# Fitting a minibinder to RecX

How does a small protein grip a surface that mixes oily side chains with charges of both signs? This site on the bacterial regulatory protein RecX offers nonpolar Leu85, Val102, Ile124, Ile127 and Trp128 among acidic Glu86, Asp94 and Asp120 and basic Lys98, Arg105 and Lys131. A partner must cover the nonpolar groups without stranding the charges.

Target sequence: MEMVMARKNVGKSGETGERSVDHDMMLQSRSENNDQEKFAEYVKAHGAESQFLTLEDERHLLRAAVARFDISFDEARWLASGILLESGVALESDLDSKIEGVLQRFAKTGKKVTKAEFEDAVAIYRIWAKKGIGNLQVREKLKRIIENNPWKVGRSRYLRSRRWFRKIDSD

Starting binder: NKKKISKEELDELLEEVKEVLSKYFSKEEVDDLNRRMERMFKEYGGDADFNEVLDEIHEFILNGSQ

The predicted pose of the binder on its target:
Amino acid sequence: MEMVMARKNVGKSGETGERSVDHDMMLQSRSENNDQEKFAEYVKAHGAESQFLTLEDERHLLRAAVARFDISFDEARWLASGILLESGVALESDLDSKIEGVLQRFAKTGKKVTKAEFEDAVAIYRIWAKKGIGNLQVREKLKRIIENNPWKVGRSRYLRSRRWFRKIDSD
Amino acid sequence: NKKKISKEELDELLEEVKEVLSKYFSKEEVDDLNRRMERMFKEYGGDADFNEVLDEIHEFILNGSQ
Repeated sequence: MEMVMARKNVGKSGETGERSVDHDMMLQSRSENNDQEKFAEYVKAHGAESQFLTLEDERHLLRAAVARFDISFDEARWLASGILLESGVALESDLDSKIEGVLQRFAKTGKKVTKAEFEDAVAIYRIWAKKGIGNLQVREKLKRIIENNPWKVGRSRYLRSRRWFRKIDSD
Repeated sequence: NKKKISKEELDELLEEVKEVLSKYFSKEEVDDLNRRMERMFKEYGGDADFNEVLDEIHEFILNGSQ
């Protein structure tokens, strides 16, 4: 028994919708490709000025996509990220993901993130960001990452307390 | 901001990172990172993409000591 169910499903979603979508996609694709090229040139011109781009910088580029170019949010994010990474720009969004992995390894290996490991993670992040972000800002960032995960922090060797972590200025 | 990183720039980056890595990895493991980076750099024809260098260092930190 051959299934005609795919034809039924295609008939519902594919009857006018997919055929109309194909035509509309061609027209929209031409328009979006032109605006994608303009946005890509915008990203290269503005992104290459920095060695490190913050989340706010990326947000600005995405706002430009919505305001100036006929390009979807997802396409703008994908295109900007790809161009910037290929251009050798350090992205805060990318580095946040990477440092979270490092902290997870520390937390799993030693069951806690120690103060020494935290300080080493701060140093690594700043190296990866090409020193484009301040020490205090990185500390606050890593504190938030740790707080958003089920990881414990170690006690200070000298004070035998977690006060070193609690006293990091963030919210 | 160049798309590629020179051998000299790679060496400087590695020296900074190795100061931290030496606390967690043996000299032999860090030397292995150096060999991996040199192979990658040679494969790219004498230049490397900065973010590919970062990705390799990151992978080494996560998995390199097996």

All structures and outcomes here are model predictions, and experiments might show otherwise. Each step mutates the incumbent, the best design so far, and is compared with it. Mutations are always in the 66-residue binder; residues with higher numbers belong to RecX.

## Phe50 to Asp

Problem: Does Phe50 to Asp, in helix 3, leave predicted affinity intact?

Solution: No, it drops sharply. The phenyl ring rests against Gly88 and Lys130, whereas the variant has no reliable bound pose. A small carboxylate probably cannot replace that broad nonpolar face, even near a lysine.

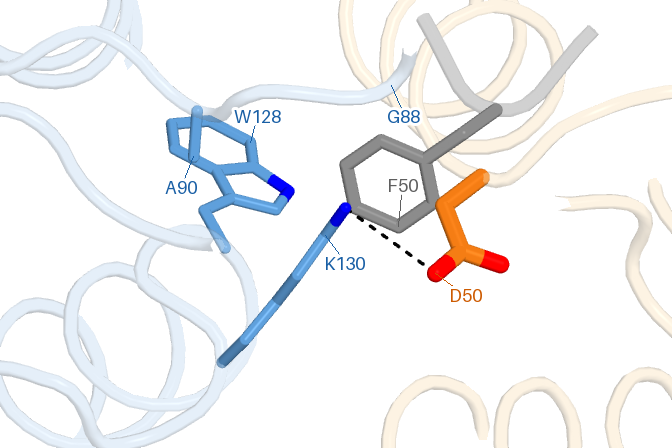
Phe50 to Asp, with the old side chain gray, the new one orange, and target Gly88, Ala90, Trp128 and Lys130 blue. Here and below, any dashes link polar atoms that lie close in one sampled model; the text goes by what most predictions agree on, which may be fewer bonds.

## Val20 to Arg

Problem: Is predicted binding diminished by Val20 to Arg, in helix 1?

Solution: No, it is enhanced. Arginine keeps valine's contacts with Asp120 and Ile124, reaches Ala123 and forms a salt bridge to Asp120. Binder Lys3 also gains contact with Ser87. Either coverage or charge might help, and Arg20 joins the incumbent.

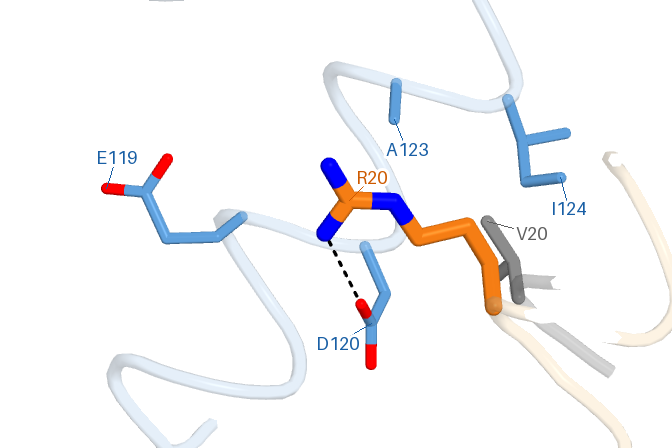
Val20 to Arg beside target Asp120, Ala123 and Ile124.

## Lys3 to Leu and His58 to Phe

Problem: Would you expect Lys3 to Leu with His58 to Phe to push affinity up or down?

Solution: Far down, in the prediction, with no trustworthy pose. In the incumbent, loop residue Lys3 touches Glu86 and Ser87, while His58 in helix 3 lies against Lys98 and Trp128 and hydrogen-bonds to the Lys98 backbone. Both replacements remove polar groups, but this step cannot divide the blame.

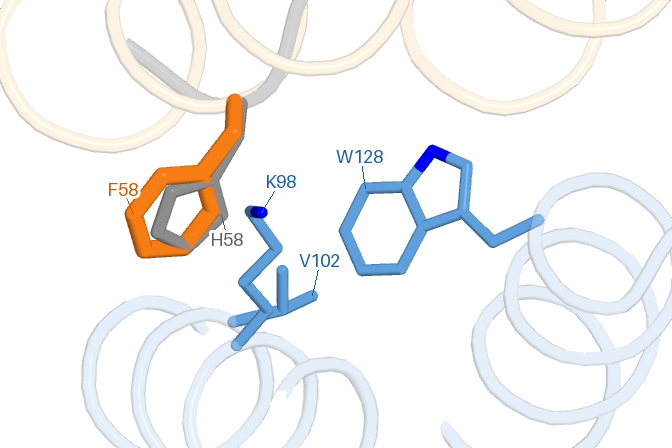
His58 to Phe near target Lys98, Val102 and Trp128.

## Phe25 to Tyr

Problem: Does computed affinity survive Phe25 to Tyr, in a loop?

Solution: No, it falls. Phenylalanine leans on Arg105, but tyrosine only grazes it, and binder Lys3 loses touch with Glu86. The added hydroxyl may shift the ring without finding a partner.

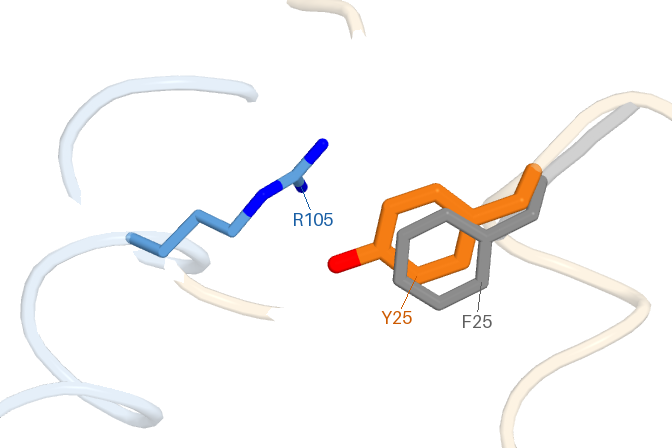
Phe25 to Tyr beside target Arg105.

## Arg20 to Ile

Problem: Is modelled binding diminished in the Arg20 to Ile variant?

Solution: No, it improves, and Ile20 is carried forward. Isoleucine gives up the salt bridge but still covers Asp120, Ala123 and Ile124. Nearby, binder Glu16 regains its pairing with Lys131 and Val17 its contact with Ile127, although Lys3 leaves Glu86. Nonpolar fit seems to matter more here than charge.

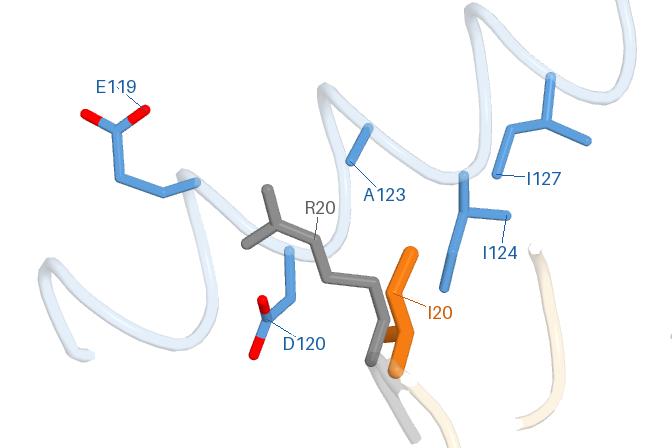
Arg20 to Ile among target Asp120, Ala123, Ile124 and Ile127.

## Asn51 to Asp

Problem: Which way does Asn51 to Asp, in helix 3, push predicted affinity?

Solution: Down. Asparagine hydrogen-bonds to the backbone of Leu85 and Val89; aspartate merely touches Leu85. An amide can donate hydrogen bonds to backbone carbonyls and a carboxylate cannot, which likely outweighs relief of the like-charge encounter between binder Asp55 and Asp94.

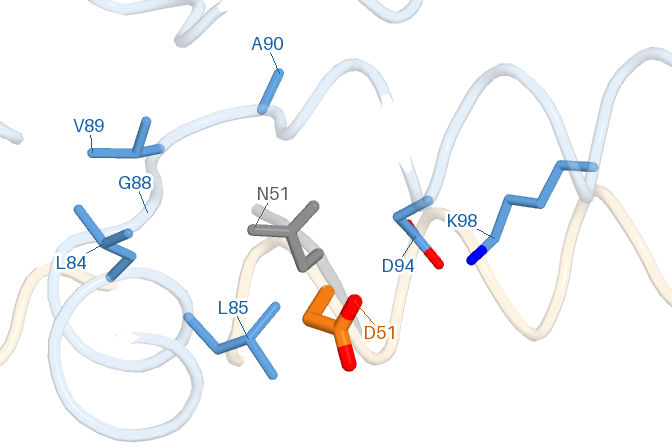
Asn51 to Asp near target Leu85, Val89 and Asp94.

## Asp55 to Asn

Problem: Does Asp55 to Asn, in helix 3, leave expected affinity intact?

Solution: Yes, roughly. The salt bridge to Lys98 becomes a hydrogen bond, and the repulsion from Asp94 disappears. Loss and gain plausibly cancel, and the incumbent keeps Asp55.

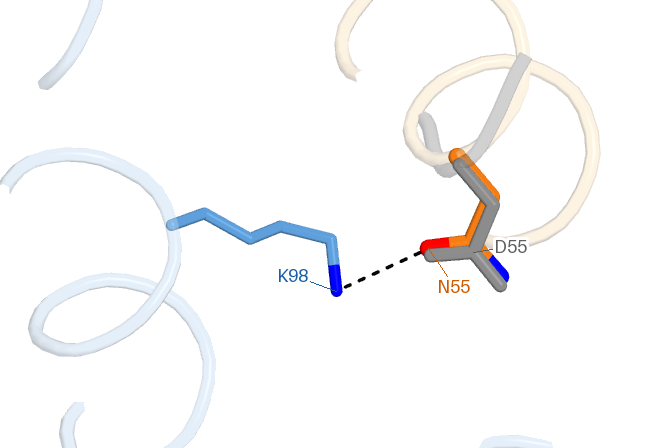
Asp55 to Asn facing target Lys98.

## Ile20 to Met and Asp49 to Glu

Problem: Is predicted binding diminished by Ile20 to Met with Asp49 to Glu?

Solution: Yes, greatly, and no convincing complex emerges. Ile20 covers the patch around Ala123, while loop residue Asp49 only brushes Leu85 and Glu86. Flexible methionine might fit poorly, or the longer acid might approach Glu86; neither is tested alone.

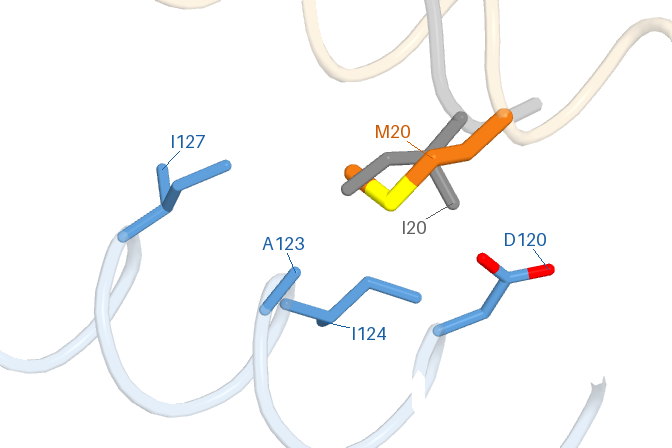
Ile20 to Met among target Asp120, Ala123, Ile124 and Ile127.

## His58 to Tyr

Problem: In your opinion, does His58 to Tyr move computed affinity up or down?

Solution: Neither way, it seems. Tyrosine loses the hydrogen bond to the Lys98 backbone, retains packing with Lys98 and Trp128, and reaches Val102. Binder Leu54 also meets Leu95. The extra packing may compensate, but His58 stays.

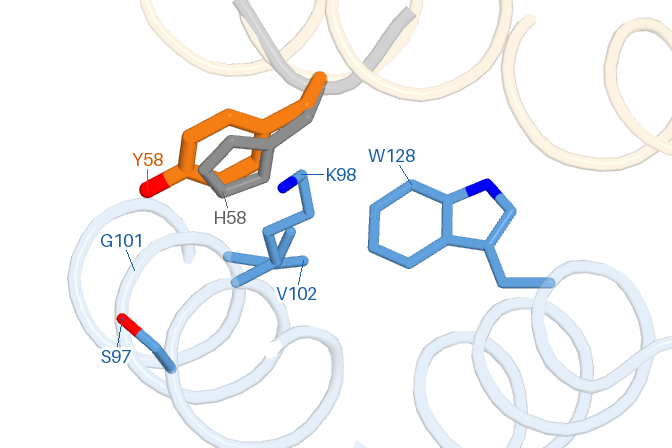
His58 to Tyr near target Lys98, Val102 and Trp128.

## Glu16 to Asn and Ile61 to Ala

Problem: Do Glu16 to Asn and Ile61 to Ala together leave predicted affinity intact?

Solution: No, it plunges, and the pose becomes uncertain. Glu16 in helix 1 touches Ile127 and pairs with Lys131. Ile61 in helix 3 nestles against Val102 and Trp128, with a backbone hydrogen bond to Arg105. Losing the charge, the nonpolar bulk or both could be responsible.

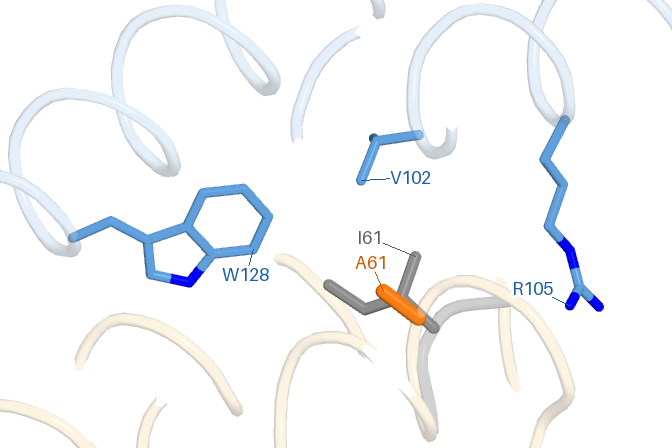
Ile61 to Ala beside target Val102, Arg105 and Trp128.

## Asp49 to Thr and Gly64 to Thr

Problem: Is modelled binding diminished by two loop mutations, Asp49 to Thr and Gly64 to Thr?

Solution: No, it is enhanced, and both enter the incumbent. Thr49 settles against Glu86, which aspartate hardly reached. Thr64 makes a backbone hydrogen bond to Arg105, where glycine had no stable contact. Binder Lys3 also bonds to Glu86, backbone to backbone. Removing an acid near Glu86 and restraining a flexible loop could each contribute.

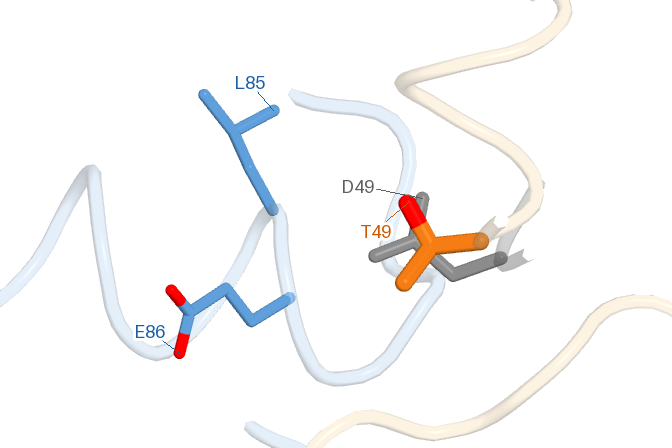
Asp49 to Thr beside target Leu85 and Glu86.

## Val17 to Glu and Ile20 to Phe

Problem: Would you say Val17 to Glu with Ile20 to Phe pushes predicted affinity up or down?

Solution: Steeply down, leaving no dependable pose. In the incumbent these helix 1 neighbors cover Ile127 and the patch around Ile124. Glutamate may bury a charge there, and phenylalanine may crowd the surface, but their effects cannot be separated.

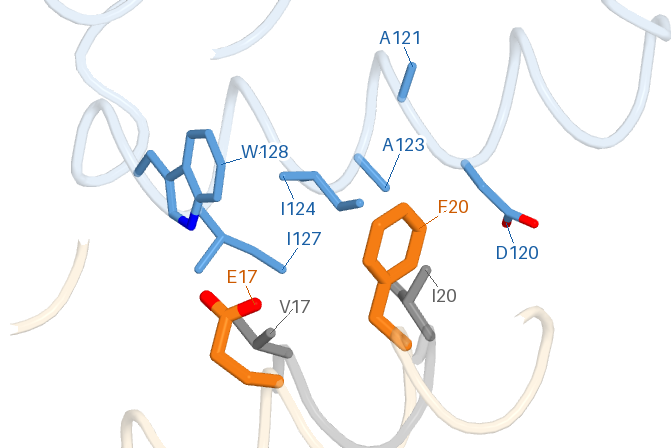
Ile20 to Phe and Val17 to Glu, laid onto the earlier design's pose, near target Asp120, Ala123, Ile124 and Ile127.

## Ile20 to Met and Asn51 to Tyr

Problem: Does expected affinity stay intact under Ile20 to Met with Asn51 to Tyr?

Solution: No, it falls a long way. Met20 keeps Ala123 and Ile124 but loses Asp120. Tyr51 touches Leu85 without asparagine's hydrogen bonds. Binder Phe50 gains Trp128, yet Lys3's bond to Glu86, Thr49's packing there and Glu16's salt bridge all vanish. The result echoes Asn51 to Asp, though methionine also appears in an earlier failed pair and may share the cost.

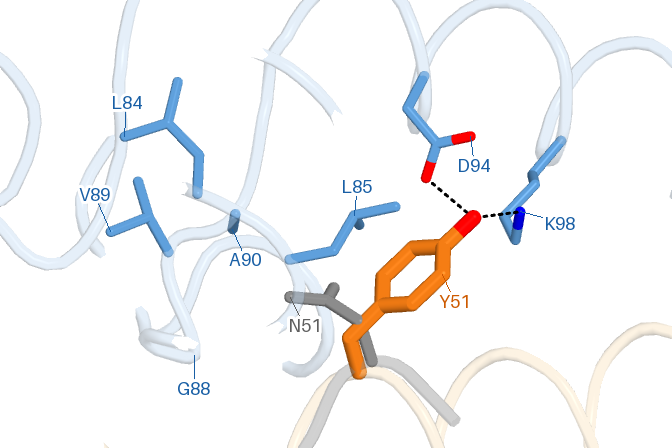
Asn51 to Tyr near target Leu85, Gly88 and Val89.

## His58 to Phe

Problem: Is predicted binding diminished by His58 to Phe alone?

Solution: Yes. Like tyrosine, phenylalanine contacts Lys98, Val102 and Trp128 and forfeits the hydrogen bond, while binder Lys23 gains packing with Asp120. Since tyrosine is tolerated, the lost bond cannot be the whole explanation. A ring with a polar group may suit this spot, though the contacts do not show why.

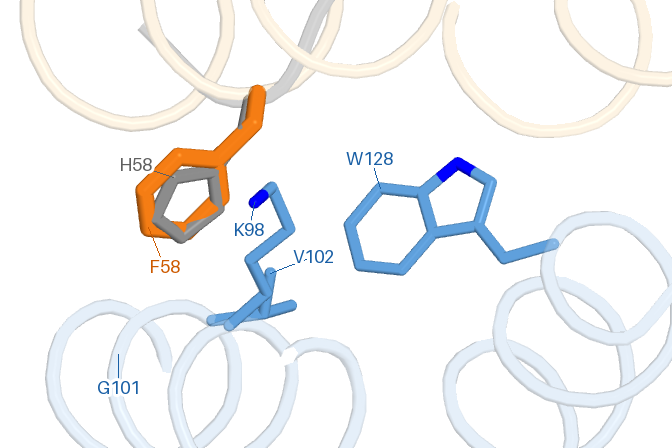
His58 to Phe near target Lys98, Gly101, Val102 and Trp128.

## Lys3 to Phe

Problem: What is your guess for Lys3 to Phe: does computed affinity go up or down?

Solution: Down. Phenylalanine still touches Ser87, but the backbone hydrogen bond with Glu86 is gone. Trp128 gains binder Phe50 and loses Ile61. Perhaps the ring displaces the loop, or lysine's charge is missed beside Glu86.

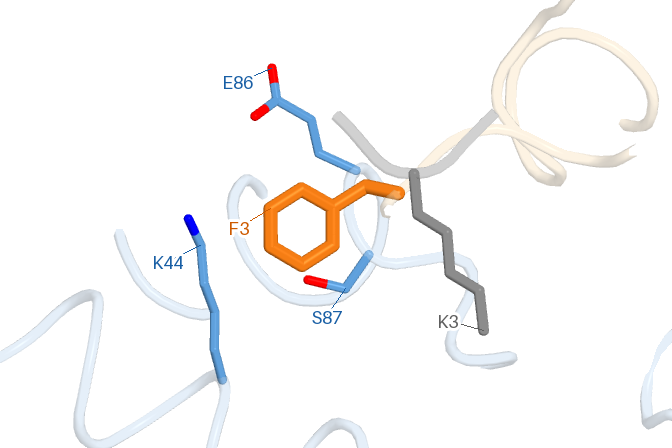
Lys3 to Phe near target Lys44, Glu86 and Ser87.

## Lys2 to Leu

Problem: Does Lys2 to Leu, in the same loop, leave predicted affinity intact?

Solution: No, it declines. Leucine lies against Glu86, which lysine scarcely touches, but binder Thr49 loses its own contact there. A positive charge may be the better neighbor for this acid, even at a distance.

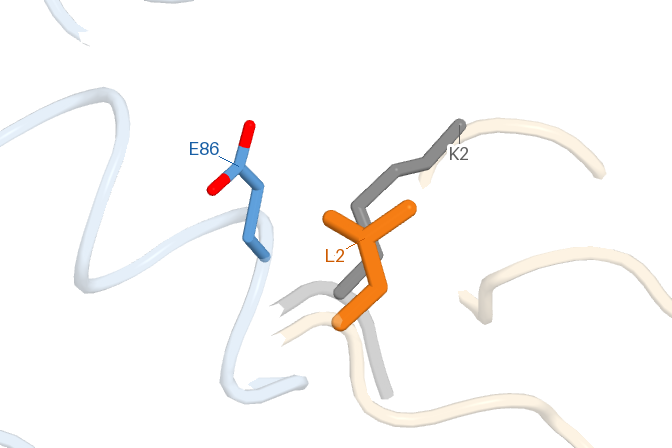
Lys2 to Leu beside target Glu86, with the old binder laid onto the new pose.

## Leu54 to Asn

Problem: Is modelled binding diminished in the helix 3 variant Leu54 to Asn?

Solution: Yes, it weakens. Asparagine keeps contact with Trp128 and adds a hydrogen bond to it. Binder Leu13 meets Ile127 and Phe50 meets Trp128, but Lys3 and Thr49 let go of the Glu86 region. The new bond apparently does not repay the loss of leucine's nonpolar surface.

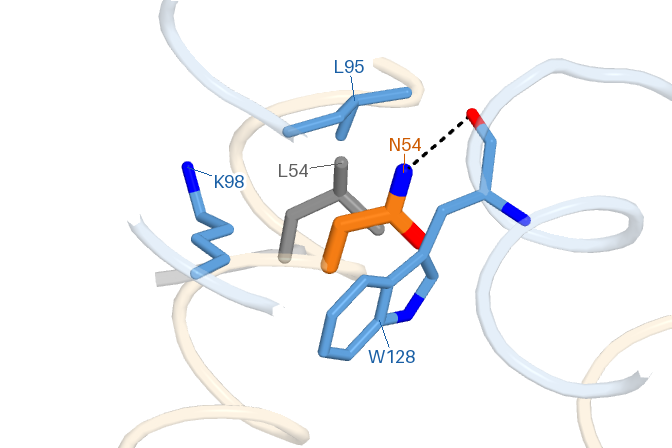
Leu54 to Asn near target Leu95, Lys98 and Trp128.

## Phe25 to Trp and Asp55 to Trp

Problem: Where do Phe25 to Trp and Asp55 to Trp together send predicted affinity, up or down?

Solution: Far down. Trp25 rests on Arg105, which Phe25 by now only skims, but Trp55 finds no lasting partner in place of the Lys98 salt bridge. Binder Lys23 and Leu54 gain packing with Asp120 and Lys98, respectively, while Glu16 loses its salt bridge and Thr49 leaves Glu86. Lys98 may need a polar partner, although either ring could be disruptive.

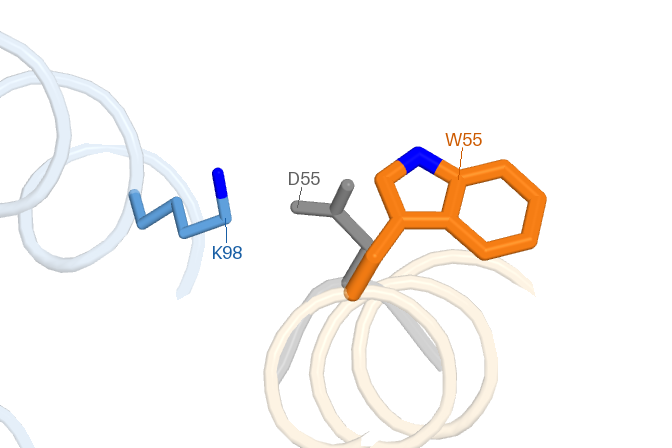
Asp55 to Trp beside target Lys98.

## Val17 to Met and Thr49 to Asn

Problem: Do Val17 to Met and Thr49 to Asn leave computed affinity intact?

Solution: Yes, it is about the same. Met17 extends beyond Ile127 to Ile124 and Trp128. Asn49 hydrogen-bonds to the Glu86 backbone and touches Gly88. Binder Lys3 trades its earlier contacts for a backbone bond with Ser87, Phe50 reaches Ala90, and Lys23 packs against Asp120. These rearrangements bring no clear gain, so the incumbent stands.

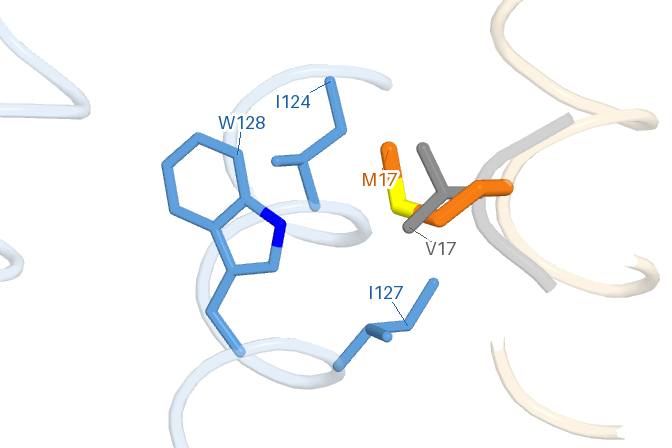
Val17 to Met near target Ile124, Ile127 and Trp128.

## What RecX asks of a binder

The best design carries Val20 to Ile, Asp49 to Thr and Gly64 to Thr. It has a confidently modelled interface and is predicted to bind far better than the start.

Final binder: NKKKISKEELDELLEEVKEILSKYFSKEEVDDLNRRMERMFKEYGGDATFNEVLDEIHEFILNTSQ

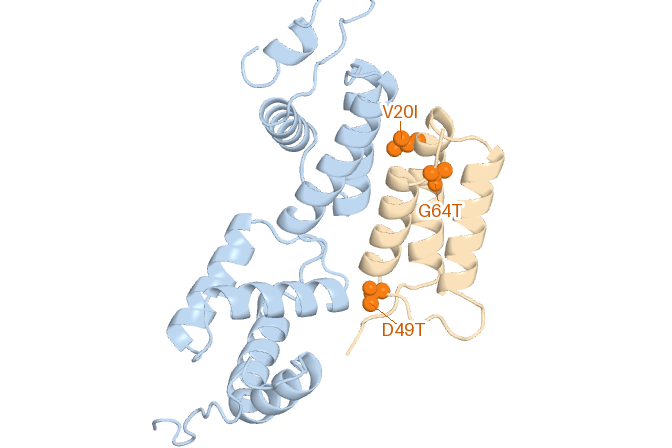
The final complex, with the target pale blue, the binder pale orange and side chains that differ from the start as orange spheres.

The predictions favor a nonpolar center: binder Ile20 against Ala123 and Ile124, Phe50 against Lys130, and Leu54 against Trp128. Val17 and Ile61 extend this surface, though they are only mutated in pairs. Tyr24, never mutated, covers Phe106 and hydrogen-bonds to Asp120.

Around that center, they favor an amide at binder position 51 for the target backbone, Asp or Asn at 55 for Lys98, and His or Tyr at 58. Glu16 supplies a salt bridge to Lys131. In the loops, they prefer lysines at 2 and 3, phenylalanine at 25, and the threonine pair at 49 and 64.

They discourage acids at 50 and 51, a small polar residue at 54, phenylalanine at 58, and swapping the lysines near Glu86 for oily side chains. Throughout, a new contact is worth judging alongside whatever it displaces.